The target was a STAS domain-containing protein from Plantactinospora.

Target sequence: MVMTAGPLRVDVVERDRPSVTLRLAGDLAFDTSAQLLRAAERLLAEGYCRLRIDLAALRLCDSSGLSALIEVHHAARDAGGWMRPVGPSRPLLGLFARTGLDRVFLLDGTPVGDRATG

Starting nanobody, numbered sequentially along the chain: QVQLVESGGGLVQAGGSLRLSCAASGSISNIYAMGWYRQAPGKQRELVATILSAGGIIYADSVKGRFTISRDNAKNTVYLQMNSLKPEDTAVYYCRHDAGSPYDGVAYWGQGTQVTVSS

Structure prediction before any mutation:
């Protein structure tokens, strides 16, 4: 069955506890955001609290997709870690900047782990 | 032309609270994000909080746990409840709405409201 926004694939491509990298491909939107959330919840339960989310193959991200990334960010912080997007396209970087998410996701800097673990 | 108008700023002692509101003077279609930014003298404007139309909320670390952003979508109004205020929260606070498509949208800014926290 084809979803309206197209499918999302979520792959675990690297594990190095407590760090893990998830690769997203396709559309992160209303119909698909739960796939990301479930994958992140499972990895957090397994002790992976430092999540790199590789966005290089992401085609679409709408407000629901951004909200899902924010939920992963909060869940990782609550577990004492962080979430960091990796490789967002130039248009997606612009969207992060317009919404202020680039300041929180730490796209180019040290994670705020020392404040989050306090 | 739509304008955003902030209210609720003022002078307050450290430890006190203020509630900011931001309303649009007209209709804005397809708002996907509403937020608050602040600028202290001599500093760059910085994010305080953002709330997405789909419900996602993000806070700057410096205000997390003390400030709460909320919205009324029927009125296109965003609020910032500021508790446990500190002198370093002193700044002009600006409301921002992002509308249109996420990749090809328009930003609306308010004129700002002064918040001053005395020790």
């Amino acid at each position: 069955m084809v979803m309206t926004a197209g499918p999302l694939r979520v792959d675990v491509v690297e594990r190095d506890r407590p760090s893990v990298t998830l690769r997203l491909a396709g559309d992160l939107a209303f119909d698909t955001s739960a796939q990301l959330l479930r994958a992140a919840e499972r990895l957090l339960a397994e002790g992976y609290c430092r999540l790199r989310i590789d966005l290089a193959a992401l085609r679409l991200c709408d407000s629901s997709g951004l909200s899902a990334l924010i939920e992963v960010h909060h869940a990782a912080r609550d577990a004492g870690g962080w979430m960091r997007p990796v490789g967002p396209s130039r248009p997606l970087l612009g969207l992060f900047a317009r919404t202020g998410l680039d300041r929180v996701f730490l796209l180019d800097g040290t994670p705020v782990g020392d404040r989050a673990t306090g | 032309q739509v304008q955003l108008v902030e209210s609720g700023g003022g002078l307050v002692q450290a430890g006190g609270s203020l509630r900011l509101s931001c309303a649009a003077s007209g209709s804005i279609s397809n708002i996907y994000a509403m937020g608050w930014y602040r600028q202290a003298p001599g500093k760059q404007r910085e994010l305080v909080a953002t709330i997405l139309s789909a419900g996602g909320i993000i806070y700057a670390d410096s205000v997390k746990g003390r400030f709460t952003i909320s919205r009324d979508n029927a009125k296109n109004t965003v609020y910032l409840q500021m508790n446990s205020l500190k002198p370093e929260d002193t700044a002009v606070y600006y409301c921002r709405h992002d509308a249109g498509s996420p990749y090809d949208g328009v930003a609306y800014w308010g004129q700002g409201t002064q918040v001053t926290v005395s020790s």

All structures and changes in binding were computed predictions, and none was checked by measurement.

## Variant 1: A54Q

A54, in the binder's CDR2, lay against target S63 and S64, with a backbone hydrogen bond to S63. Following A54Q, the target was predicted to be bound far worse than by the starting nanobody, which remained the working design. No reliable complex emerged, but glutamine may have been too long to sit comfortably beside the two serines.

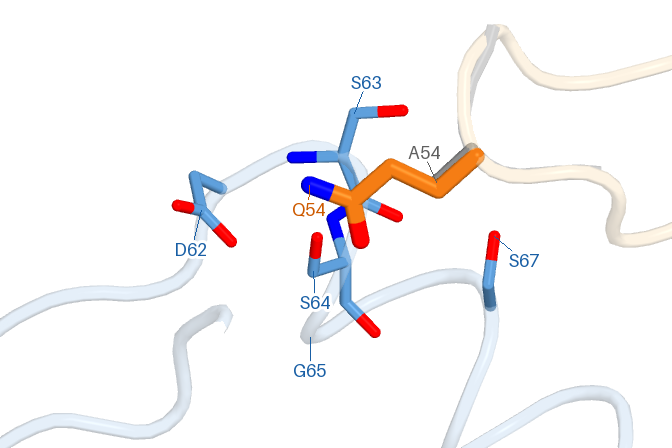
A54Q laid onto the earlier pose near target S63 and S64, with the old side chain gray, the new one orange and target residues blue. In every panel, a dashed line is a polar contact in that particular model; some don't hold up in repeat predictions, and the text doesn't count them.

## Variant 2: R96K

R96, in CDR3, leaned on target R98 and hydrogen-bonded to its backbone. Under R96K, predicted binding was better, and the mutation joined the working design. Lysine kept the hydrogen bond but not the packing, while binder L47 gained a contact with target R103. A slimmer cation may have been easier to accommodate beside a positively charged arginine.

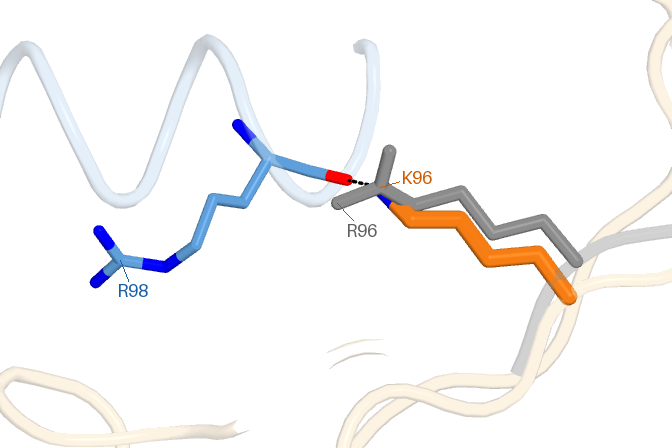
R96K beside target R98.

## Variant 3: D98N

D98N removed the charge from the binder's D98, a CDR3 residue that only grazed target R98 and T99. Computed affinity decreased sharply relative to the working design. The binder could not be placed with confidence. Such light contacts did not explain the loss, although the aspartate may have offset the positive charges of binder K96 and target R98.

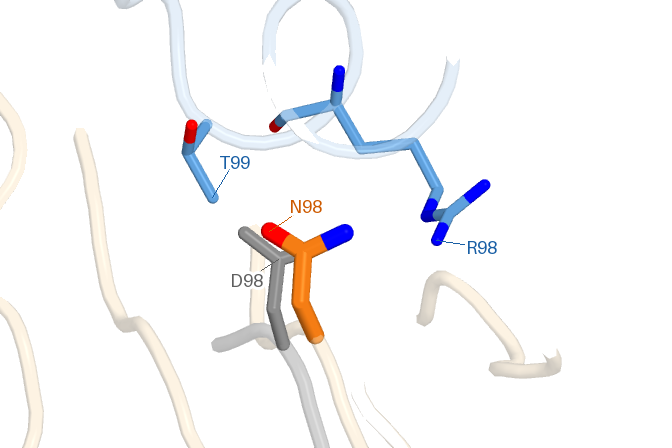
D98N with target R98 and T99.

## Variant 4: A33P

A33, in CDR1, made only glancing contact with target T99. The A33P variant, set against the working design, was predicted to be a much weaker binder. Its position on the target was uncertain. Proline restricts the backbone and lacks an amide hydrogen, so it may have distorted the binder's own structure.

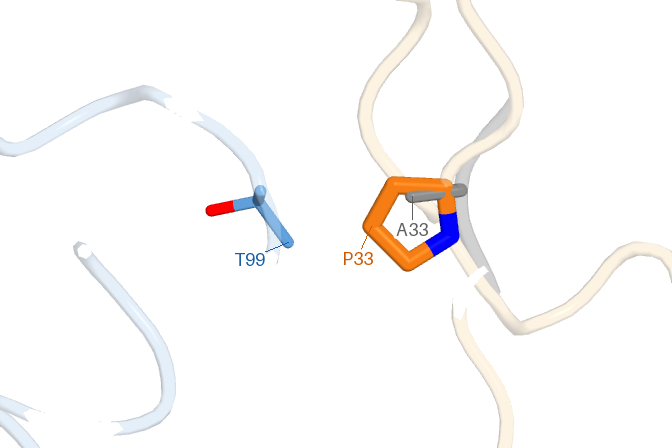
A33P overlaid on the earlier pose, next to target T99.

## Variant 5: G56I

G56, in CDR2, hydrogen-bonded to target S67 through its backbone. G56I greatly weakened predicted binding. No dependable pose was found. The loop probably relied on glycine's small size or backbone freedom to approach this target helix.

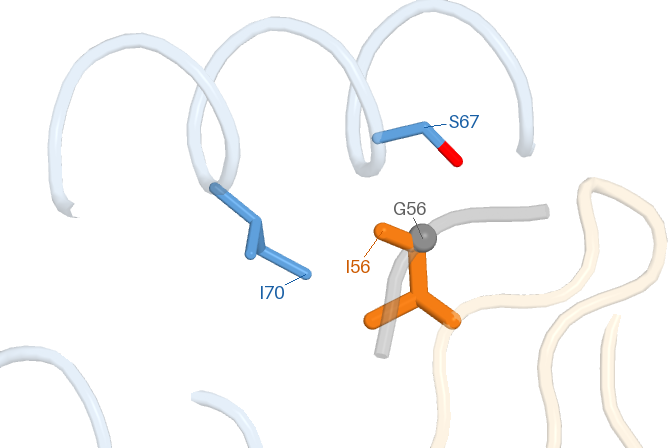
G56I with target S67 and I70.

## Variant 6: S53Y

S53, in CDR2, hydrogen-bonded to target S63 through both side chain and backbone. Relative to the working design, S53Y made the modelled interaction weaker. Tyrosine merely brushed S63, and binder L47 lost its contact with target R103. The ring presumably carried its hydroxyl too far out to stand in for serine's.

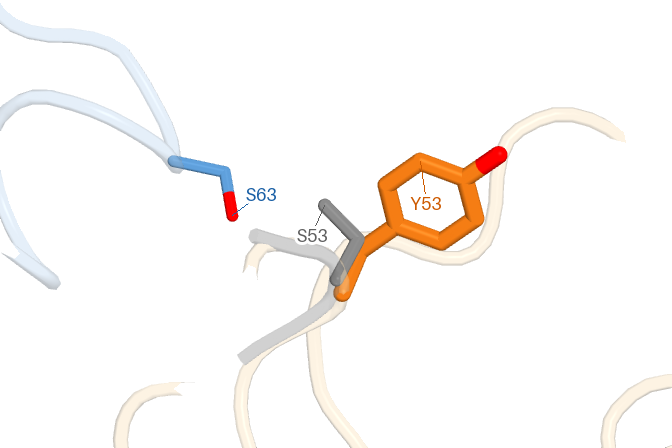
S53Y beside target S63.

## Variant 7: Y103P

Y103, in CDR3, rested on target P91 and L92 and hydrogen-bonded to the backbone of target C61. Following Y103P, the target was expected to be bound far worse than by the working design. The complex was too uncertain to interpret. Proline offered neither tyrosine's reach nor its hydroxyl, and may also have bent the loop.

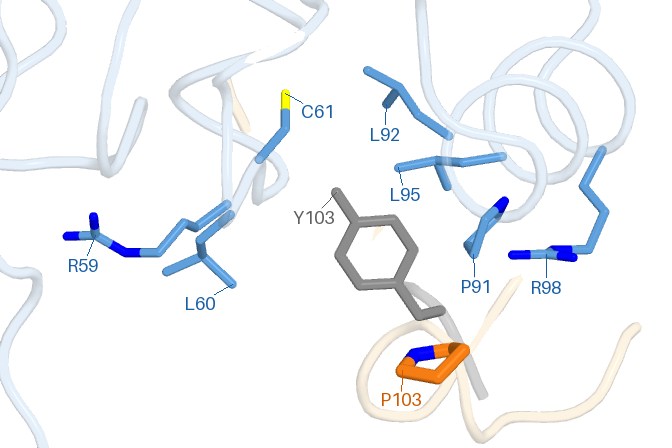
Y103P overlaid on the earlier pose, near target C61, P91 and L92.

## Variant 8: I58A

I58, in CDR2, packed against a hydrophobic patch formed by target I70, L101 and V104. Under I58A, computed binding was better, and the working design now carried both R96K and I58A. Alanine still touched I70 and V104 but no longer reached L101. Losing a contact did not explain the gain, though a smaller side chain may have let the surrounding surfaces settle together more easily.

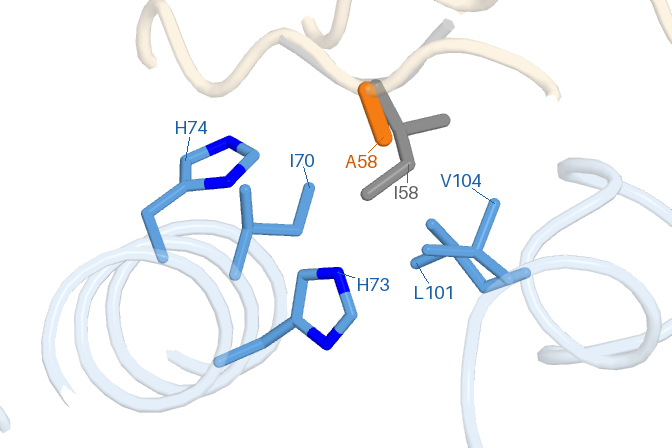
I58A facing target I70, L101 and V104.

## Variant 9: G56Y

G56Y placed an aromatic ring on the CDR2 glycine whose backbone bonded to target S67. Predicted affinity fell far below that of the working design. As with isoleucine, no convincing arrangement appeared, suggesting that a flat side chain suited this position no better than a branched one.

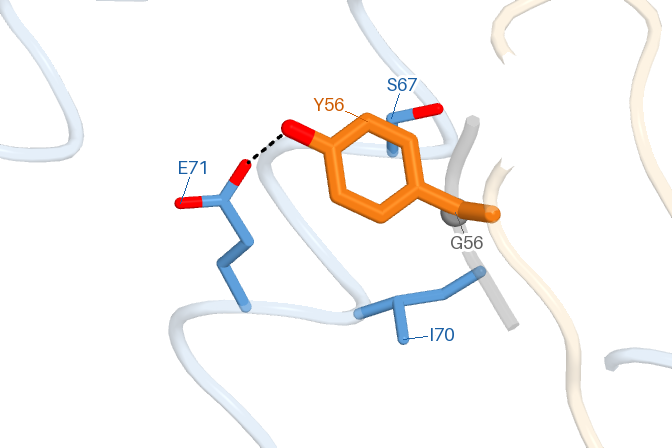
G56Y with target S67, I70 and E71.

## Variant 10: A54Q

A54Q was tried again, now alongside R96K and I58A, with the alanine still nestled against target S63 and S64. Set against the working design, this variant was a weaker binder in the prediction. This time a pose was obtained, in which glutamine kept the backbone hydrogen bond to S63 and touched both serines. The contacts thus left the loss unexplained, though confining a flexible side chain without gaining new partners may have been costly.

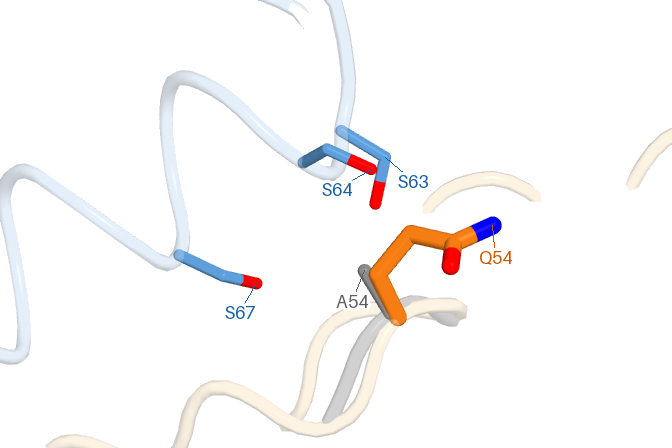
A54Q with target S63, S64 and S67.

## Variant 11: T50W

T50, in CDR2, hydrogen-bonded to the backbone of target T99. T50W severely weakened computed binding. The binder had no well-defined placement. Tryptophan removed the short hydroxyl-bearing side chain and probably needed more room than the target's backbone allowed.

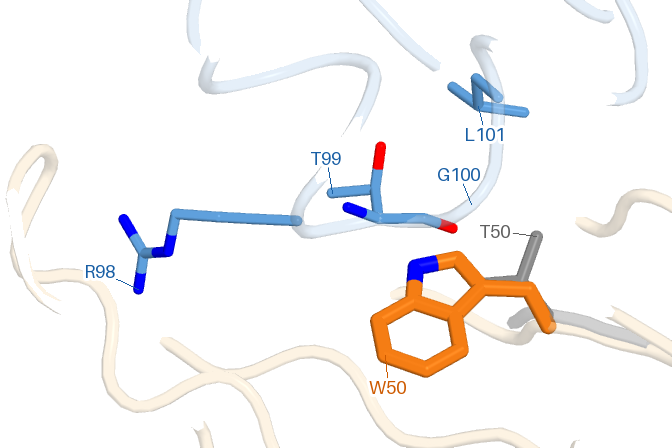
T50W overlaid on the earlier pose, near target T99 and G100.

## Variant 12: T50E

T50E put an acidic side chain in place of the same threonine, the partner of target T99's backbone. Relative to the working design, it made the predicted interaction far weaker. Again there was no trustworthy pose. Charged glutamate cannot donate a hydrogen bond as threonine can, and it may have been poorly suited to a site near backbone oxygens.

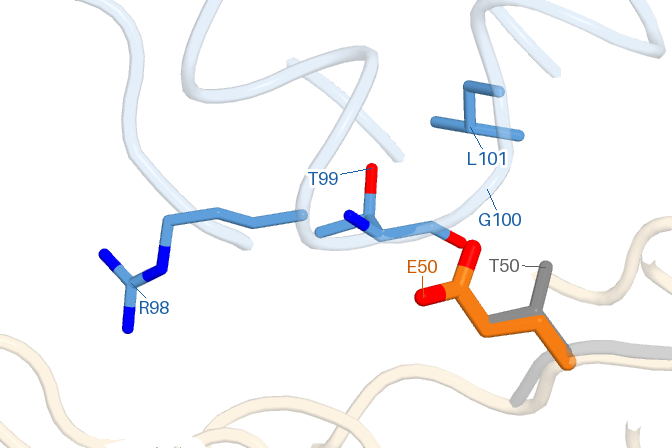
T50E overlaid on the earlier pose, near target R98, T99 and G100.

## Variant 13: L52Y

L52, in CDR2, was tucked among target L66, S67, I70 and T99. Following L52Y, the target was predicted to be bound much less well than by the working design. New contacts could not be assigned reliably. The longer, rigid tyrosine likely did not fit the space that leucine filled.

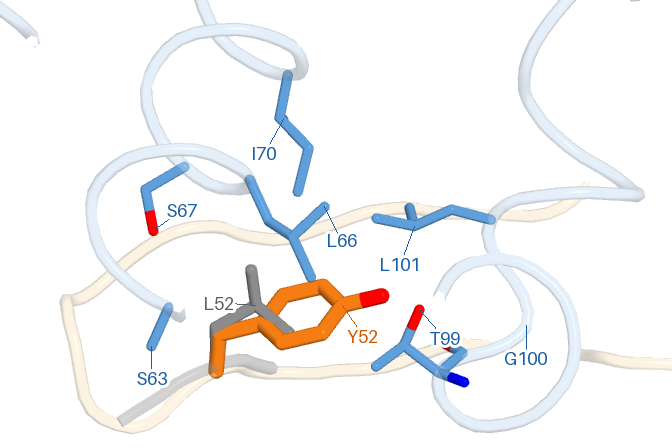
L52Y overlaid on the earlier pose, among target L66, S67, I70 and T99.

## Variant 14: P102M

P102, in CDR3, touched target D62 and L95, and its backbone hydrogen-bonded to target R98. Under P102M, modelled binding was better, and the mutation was added to the working design.

Methionine kept the R98 bond and the L95 contact, left D62, and reached target L60, C61, P91 and L92. Binder Y32 also changed partners, leaving target T99 to pack against D62 and bond to the backbones of C61 and D62. Meanwhile, binder S53 lost its backbone bond to target S63, and binder Y103 lost its bond to target C61. The flexible, nonpolar methionine probably filled this largely hydrophobic patch well enough to outweigh those losses.

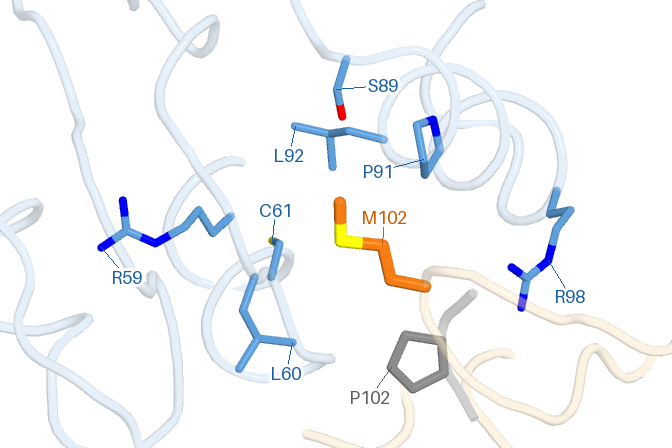
P102M with target L60, C61, P91, L92 and R98.

## Variant 15: G56D

G56D introduced a short acidic side chain where the CDR2 backbone bonded to target S67. Computed affinity decreased steeply relative to the working design. The binder shifted, and aspartate touched target I70 and hydrogen-bonded to target H74, while the S67 bond disappeared. Although some contacts formed elsewhere, binder L52 lost target L66, binder L47 lost target G100, and binder Y32 lost its bond to target D62. Together with the isoleucine and tyrosine results, this suggested that adding a side chain here disturbed the wider fit.

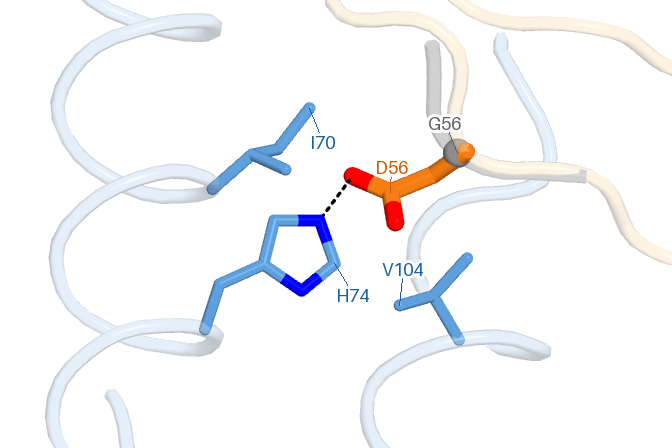
G56D near target I70, H74 and V104, with the old binder laid onto the new pose.

## Variant 16: L52N

L52N exchanged the CDR2 leucine lying against target L66, S67, I70 and T99 for a polar residue of similar shape. Set against the working design, the variant was predicted to be a far weaker binder. It had no clear binding pose. Read alongside L52Y, this implied that the site needed both moderate size and a nonpolar surface.

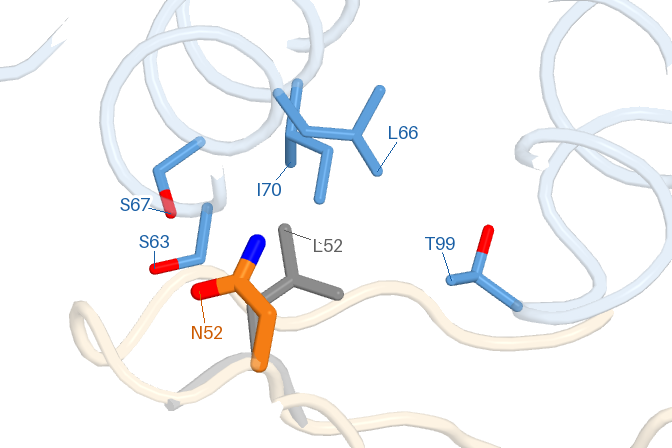
L52N overlaid on the earlier pose, among target L66, S67, I70 and T99.

## The resulting design

The best design combined R96K, I58A and P102M and was predicted to bind far better than the starting nanobody, with a confidently modelled interface.

Final sequence: QVQLVESGGGLVQAGGSLRLSCAASGSISNIYAMGWYRQAPGKQRELVATILSAGGIAYADSVKGRFTISRDNAKNTVYLQMNSLKPEDTAVYYCKHDAGSMYDGVAYWGQGTQVTVSS

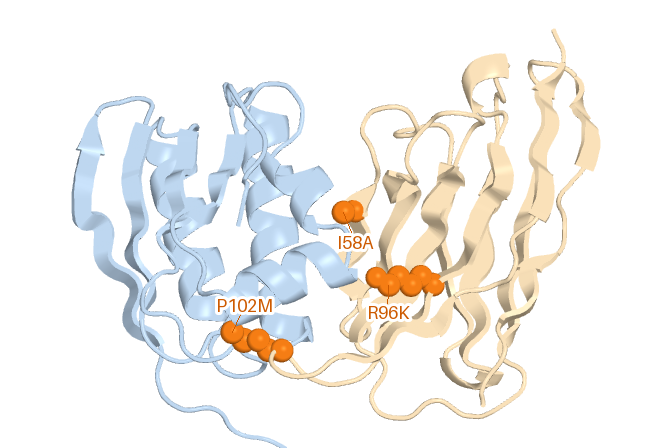
The whole final complex, with the target pale blue, the binder pale orange and the side chains that differ from the start as orange spheres.

In CDR2, the predictions favored a compact surface. That meant small hydroxyl-bearing residues at binder positions 50 and 53 to bond with the target's T99 backbone and S63, alanine at 54, glycine at 56, and leucine at 52 against target L66 and I70. Alanine was preferred to isoleucine at 58. Every enlargement tried in this loop lowered predicted binding, as did making position 52 polar.

In CDR3, the predictions favored nonpolar reach, with methionine at 102 extending toward target L60, P91, L92 and L95, and tyrosine beside it at 103. Around target R98, they preferred lysine at binder position 96 and aspartate at 98, which formed a salt bridge with that arginine in the final model. In CDR1, Y32 bonded to the target backbone from C61 to S63, though no alternative was tested there. The changes to avoid, on these predictions, were crowding CDR2, neutralizing binder D98, and placing proline at binder position 33 or 103.